# Editing a nanobody against a Rhipicephalinae lipocalin

The target is a lipocalin from Rhipicephalinae ticks.

Target sequence: MLPKVAFKVLLYVGCFTVLKGNCLSCGRRAYSIKKFFSTTEPIWTYTTSGRTNIRCLVDQVNVMEKSSVIFTRSCYNRQYKVARIFHGTFDHFRKKHMDVKPEGRGIKFQEDLLYISEDNSCAVILVTTKVCAKRLTYDLRIRNSHIKHRPHPKCVHEYEKYERYGKVLYDPSCQNILARKGMARLYEPENSRCQNRTN

Starting nanobody, numbered sequentially along the chain: QVQLVESGGGLVQPGGSLRLSCAASGSTGLILAMGWYRQAPGEQRESVASMLINGLTAYADSVKGRFTISRDNAKNTVALQMNSLKPEDTAVYYCHAFVSRPGGVRDYWGQGTQVTVSS

Co-folded model of the target and the binder:
Amino acid sequence: MLPKVAFKVLLYVGCFTVLKGNCLSCGRRAYSIKKFFSTTEPIWTYTTSGRTNIRCLVDQVNVMEKSSVIFTRSCYNRQYKVARIFHGTFDHFRKKHMDVKPEGRGIKFQEDLLYISEDNSCAVILVTTKVCAKRLTYDLRIRNSHIKHRPHPKCVHEYEKYERYGKVLYDPSCQNILARKGMARLYEPENSRCQNRTN
Amino acid sequence: QVQLVESGGGLVQPGGSLRLSCAASGSTGLILAMGWYRQAPGEQRESVASMLINGLTAYADSVKGRFTISRDNAKNTVALQMNSLKPEDTAVYYCHAFVSRPGGVRDYWGQGTQVTVSS
Repeated sequence: MLPKVAFKVLLYVGCFTVLKGNCLSCGRRAYSIKKFFSTTEPIWTYTTSGRTNIRCLVDQVNVMEKSSVIFTRSCYNRQYKVARIFHGTFDHFRKKHMDVKPEGRGIKFQEDLLYISEDNSCAVILVTTKVCAKRLTYDLRIRNSHIKHRPHPKCVHEYEKYERYGKVLYDPSCQNILARKGMARLYEPENSRCQNRTN
Repeated sequence: QVQLVESGGGLVQPGGSLRLSCAASGSTGLILAMGWYRQAPGEQRESVASMLINGLTAYADSVKGRFTISRDNAKNTVALQMNSLKPEDTAVYYCHAFVSRPGGVRDYWGQGTQVTVSS
């Protein structure tokens, strides 16, 4: 004689599995972090859940390869420009996943796509670092062609599932960071990694 | 395979100048960044100056305004002009290159050249 509770649980799980397994649109439009980075446009981190004094965080793709991307990440830290080159490696099986290595000596981290808009213009990214302690931050990233107006409501809605009080890093004056030449300061890798212990 | 050869280190008095040079050879890939790190005794290796593929130059705070990274006349060569040298600039200076090749991206390091600033 099966317990009534066990029978109800089996039925409930079965219904969920059938409903979830029927997402053909998700399959056709498989989320890929590579698709988001496959652009010549600057990619802004509009909002982050991380505690930071940086502004105007932007990625610019230098080289796109079949299984990797090389990009320059720039920001203003307080009053000075910071820039560094990163190598992102796309996972063959986990298409939402990217392992990131900075140039030279620095902390490796991971980026995982949680959402991408249908036109690939914005994304929600989970950033995972493991320095001193594992840390998670949630970023709302927007391609430059869609940054001049308020963020698209759908992308904001998807971001708010993870973070409701993220810090806005972008304003229109940020466009000035895109100048090809200029001086920057080197961001010191270890100081930023430990989240500086307590911040 | 990329090989980096540094030159130009030495002994100099405070306030003096040195010019370091680094040439990359054997490369069949794309140099994404090239520059200099330094390590003083008992300290961690730190970045000093870098020239990025997009033409941007970057400097550590401690050397900004005194050091200038430039591309030398020769291909795949960078130089570091070091002016107004201070005793705290004493270190082994390592050339660094970040290179994209078929099969992946790698960091390459020179063997280092000693810079000593003392009276």

Every structure and effect reported here comes from a computational prediction of the complex, and none is measured.

## CDR2 and CDR3

The first variant combines L52D and I53L in CDR2 with F98I in CDR3, and it ranks far lower than the starting design, our initial reference. In that reference, binder Leu52 rests on target Ile85, Ile53 on target Asn62, and Phe98 on target Ile85, His87 and Glu103. The variant has no reliable pose. Putting a charge beside Ile85 and removing an aromatic ring could both be costly, but their effects cannot be separated.

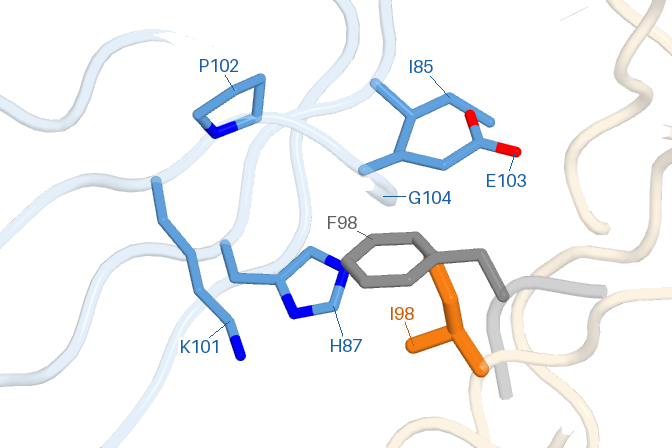
F98I near target Ile85, His87 and Glu103, with the old side chain in gray, the new one in orange and target residues in blue. Throughout, dashed lines are the polar contacts of just the one model drawn; the discussion ignores those that don't recur across predictions.

V105A, in CDR3, is predicted to be helpful. Binder Val105 touches target Ile70 and His87, whereas alanine keeps only His87. Elsewhere, binder Ile53 gains target Ile85 and Phe98 gains target Lys101 and Pro102, while Ser100 loses its hydrogen bond to target Glu65. The smaller side chain may let neighbouring residues settle closer. This variant becomes the reference.

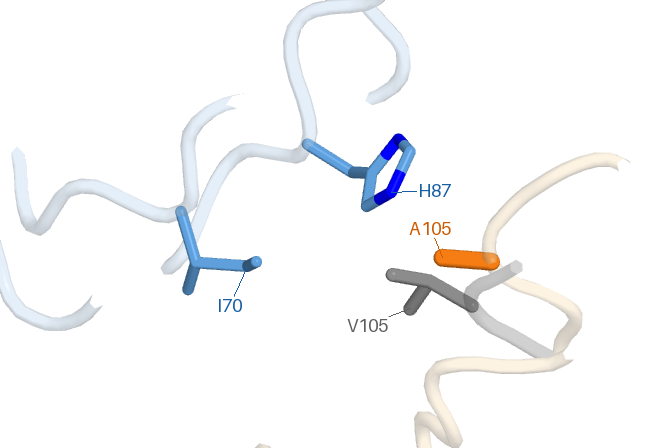
V105A beside target Ile70 and His87.

For D107T, also in CDR3, the predicted effect is strongly negative. Binder Asp107 forms a salt bridge with target Lys101 and a hydrogen bond to the backbone of target Gly104. Threonine has no charge to pair with the lysine, which may be why no dependable pose emerges. Asp107 stays.

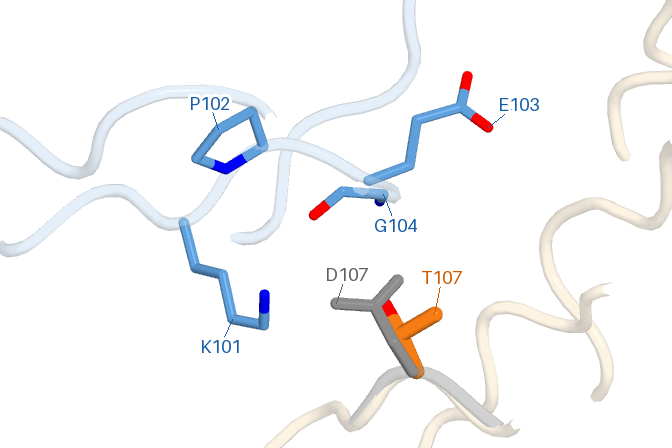
D107T near target Lys101 and Gly104, with the variant laid onto the earlier design's pose.

Three CDR2 edits together, S50H, L52N and I53Y, rank far below the reference. Binder Ser50 only grazes target Glu103 and Leu186, Leu52 contacts target Ile85, and Ile53 contacts Asn62 and Ile85. The variant cannot be placed with confidence. Crowding from two new rings or the loss of a nonpolar partner for Ile85 could be responsible, and all three edits are dropped.

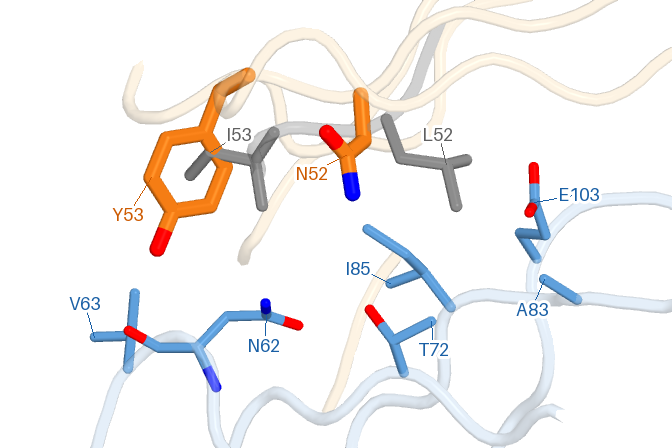
L52N and I53Y near target Asn62, Ala83 and Ile85, with the variant laid onto the earlier design's pose.

Back in CDR3, S100Y ranks higher. Binder Ser100 makes only glancing contact with target Glu65 and His87. Tyrosine lies against target Val63, Glu65 and Ile70 and hydrogen-bonds to Glu65, so its ring and hydroxyl seem to suit a patch that mixes nonpolar and acidic groups.

Other contacts move too. Binder framework residue Tyr37 gains hydrogen bonds to target Arg84 and the backbone of Glu103 and Arg105, while Ile53 loses its packing and Phe98 leaves target Lys101. The benefit may therefore extend beyond the new ring. Tyr100 joins the reference.

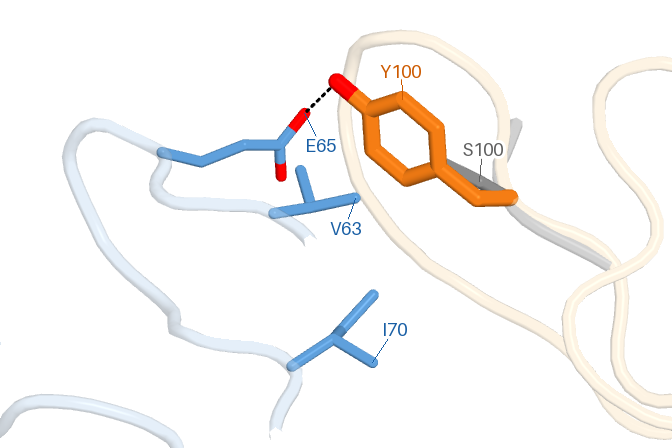
S100Y with target Val63, Glu65 and Ile70, with the old binder laid onto the new pose.

The nearby edit P102V is predicted to be harmful. At this binder position, both proline and valine just brush target Glu65, so direct contact does not explain the result. Despite some new contacts elsewhere, binder Tyr37 loses its hydrogen bonds to target Arg84 and the Glu103 backbone. Proline restricts backbone motion and may help hold CDR3 in shape. It is retained.

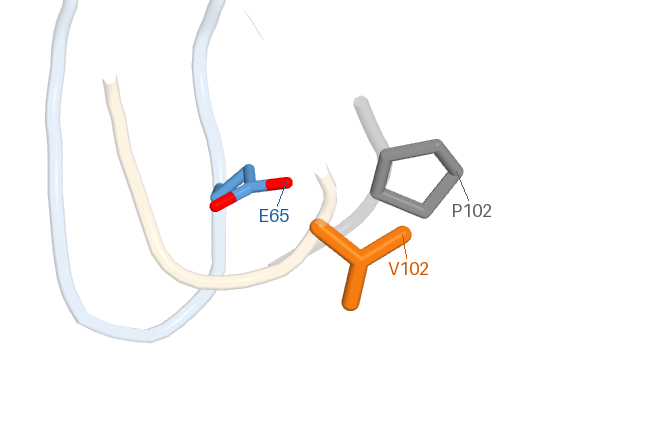
P102V near target Glu65.

L52G, in CDR2, has a large negative predicted effect. Binder Leu52 covers target Ile85, but glycine makes no lasting contact. The pose shifts, and binder Tyr37 loses its bond to the target Glu103 backbone. This single edit suggests that the leucine's nonpolar bulk helps seat the binder, consistent with the two earlier variants that replace it. The reference is unchanged.

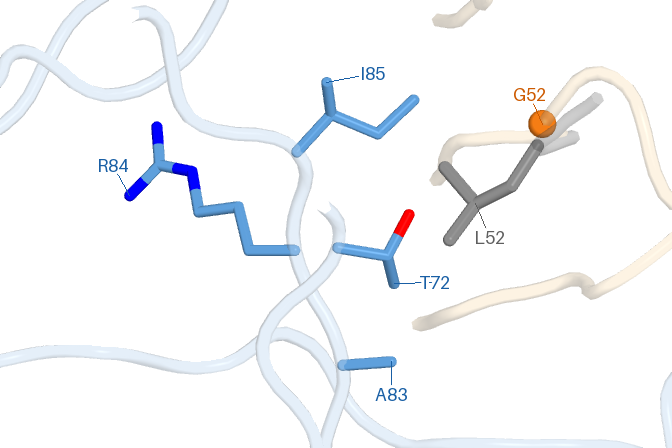
L52G near target Thr72, Ala83 and Ile85.

## CDR1 and the CDR2 backbone

A variant carrying T28V and A33S in CDR1 and T57L in CDR2 ranks higher. Binder position 28 has no stable target contact with either residue. Ala33 only skims target Ile85 and Glu103, whereas Ser33 hydrogen-bonds to Glu103. Position 57 keeps its backbone hydrogen bond to the target Ala184 backbone and adds another to Gly182. Either new bond could contribute, but no edit can be credited alone. All three enter the reference.

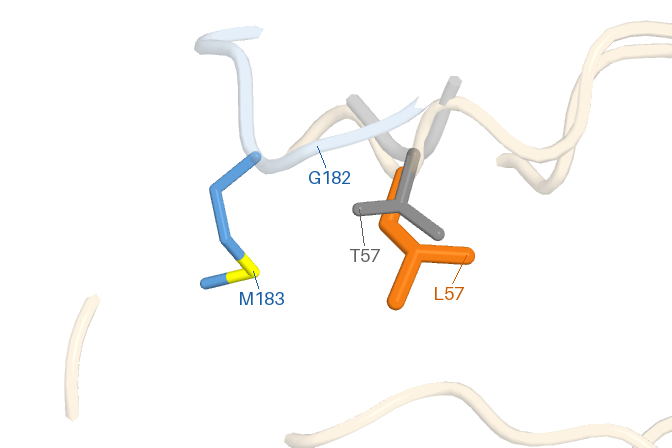
T57L beside target Gly182 and Met183.

L57I is predicted to be harmless, with essentially no change in rank. Binder Ile57 keeps the backbone bond to target Ala184 but loses the one to Gly182, and binder Ala58 gains contact with Ala184. The Gly182 bond thus appears dispensable here. The reference keeps Leu57.

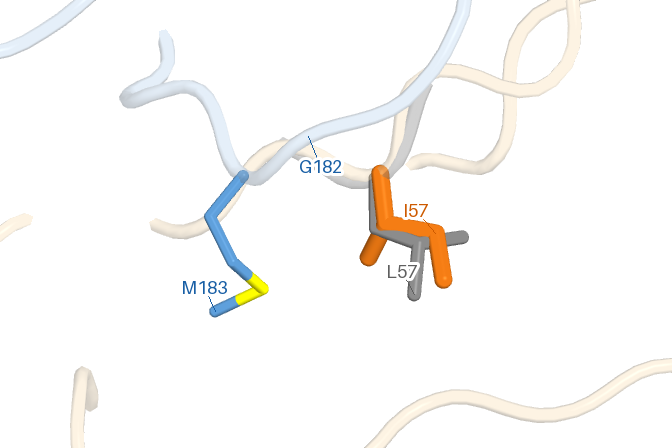
L57I beside target Gly182 and Met183.

One position earlier, L56M ranks about level with the reference. Binder Leu56 lies against target Lys81, Gly182 and Ala184, and methionine trades Gly182 for Ala83. Both side chains are nonpolar and similar in size, so they probably cover this surface about equally well. Leu56 remains.

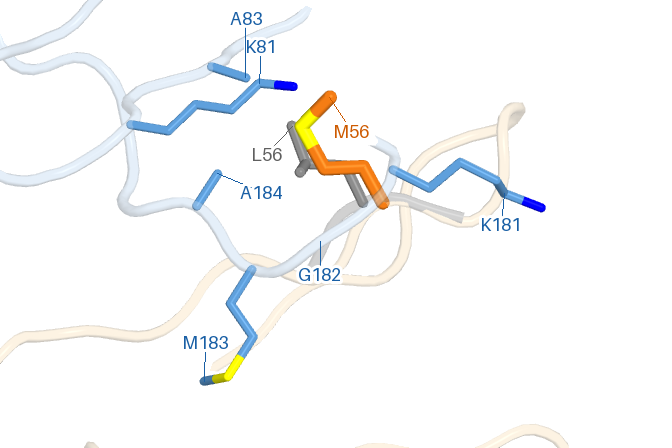
L56M among target Lys81, Ala83, Gly182 and Ala184.

## CDR3 at the target's Lys101 loop

The predicted effect of D107H is strongly negative. Binder His107 touches target Glu103 but loses the aspartate's salt bridge to Lys101 and its hydrogen bond to the Gly104 backbone. Binder Tyr37 also lets go of target Arg105, although Gln44 gains a hydrogen bond to it. Together with D107T, this suggests that the site needs a negative charge and that polarity alone is insufficient. Asp107 is kept.

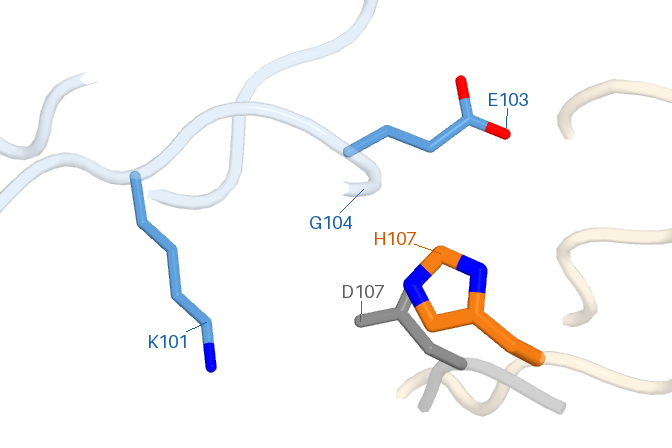
D107H near target Lys101, Glu103 and Gly104.

## CDR2 along target residues 182–186

With L57G, the predicted effect is neutral. Binder Gly57 preserves the backbone bonds to target Gly182 and Ala184. Binder Ala58 gains contact with Ala184, while Ser47 loses target Leu186. Since leucine, isoleucine and glycine rank alike, this position apparently works through its backbone, as in strand pairing. Leu57 stays in the reference.

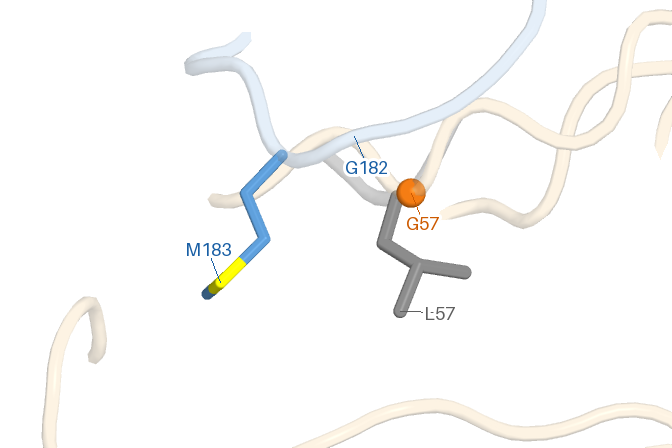
L57G beside target Gly182 and Met183.

## CDR1 facing Ile70 and Glu103

L32R is predicted to be very harmful. Binder Leu32 sits against target Ile70, and with arginine there the complex has no trustworthy pose. A long, charged side chain is probably a poor match for this nonpolar contact. The edit is not carried forward.

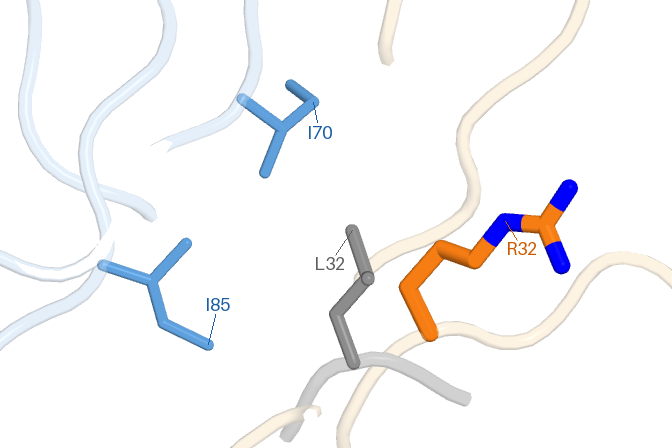
L32R near target Ile70 and Ile85.

Next door, S33Y ranks much lower than the reference. Binder Ser33 hydrogen-bonds to target Glu103, and the tyrosine variant yields no confident placement. Tyrosine also has a hydroxyl, but carries it on a large ring. Both alanine and serine are accommodated here, so lack of room is a likely cause. Ser33 is retained.

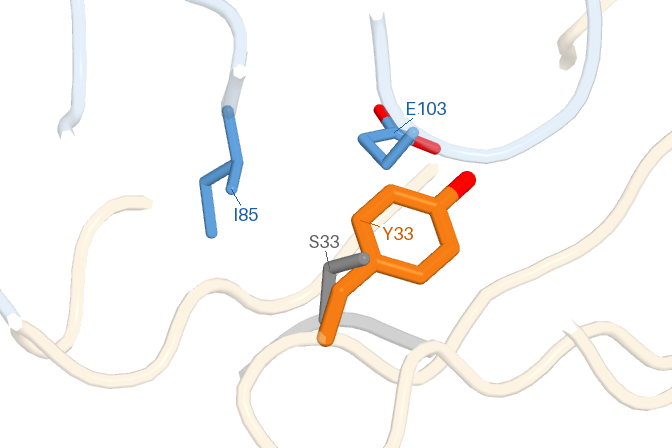
S33Y near target Ile85 and Glu103.

## CDR2 beside Leu186

For A58V, the predicted effect is positive. Binder Ala58 contacts only target Leu186, while valine reaches Ala184, Arg185 and Leu186. A backbone hydrogen bond from binder Gly104 to target Glu65 is lost, but broader packing along the target strand seems to outweigh it. Val58 enters the reference.

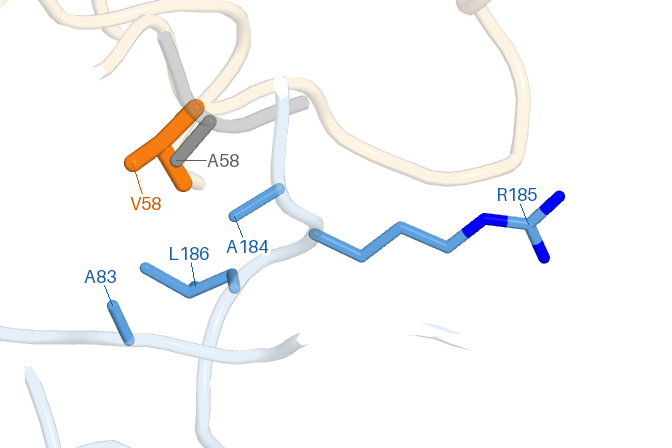
A58V with target Ala184, Arg185 and Leu186.

## The resulting complex

The best design overall carries T28V, A33S, T57L, A58V, S100Y and V105A. It ranks far higher than the start and has a confidently predicted interface, though whether it really binds is unknown.

Final sequence: QVQLVESGGGLVQPGGSLRLSCAASGSVGLILSMGWYRQAPGEQRESVASMLINGLLVYADSVKGRFTISRDNAKNTVALQMNSLKPEDTAVYYCHAFVYRPGGARDYWGQGTQVTVSS

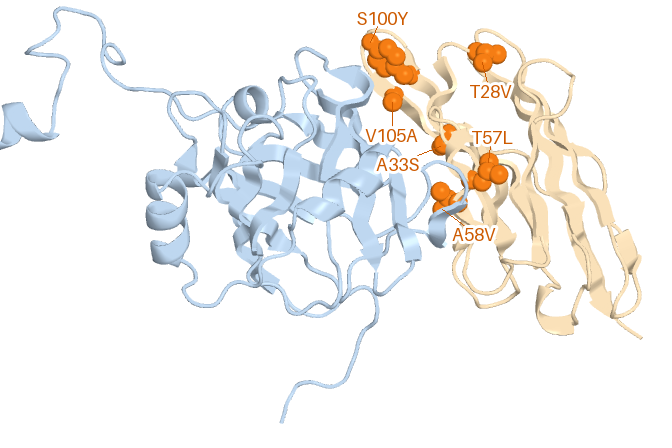
The whole final complex, with the target in pale blue, the binder in pale orange and side chains that differ from the start as orange spheres.

## What the predictions favor

Around target Ile70 and Ile85, the predictions favor nonpolar binder residues: Leu32 and Leu52, with a small alanine at 105. Tyr100 adds ring packing on target Val63 and Ile70 and a hydrogen bond to Glu65. Binder Phe98 also covers Ile85, but is never edited alone.

At the target's Lys101 loop, they favor an acidic binder residue at 107 and a small one at 33, where serine can bond to Glu103. Binder framework residues Tyr37 and Trp109 also contact this loop, though neither is varied.

Along target residues 182–186, they favor backbone pairing through binder positions 57 and 59, leucine or methionine at 56, and valine at 58. The side chain at 57 appears to matter little. Binder Asp61 forms a salt bridge with target Arg185, whose importance is untested.

The changes to avoid in the binder are arginine at 32, a bulky ring at 33, removing the side chain at 52, swapping Pro102 for valine, and losing the negative charge at 107.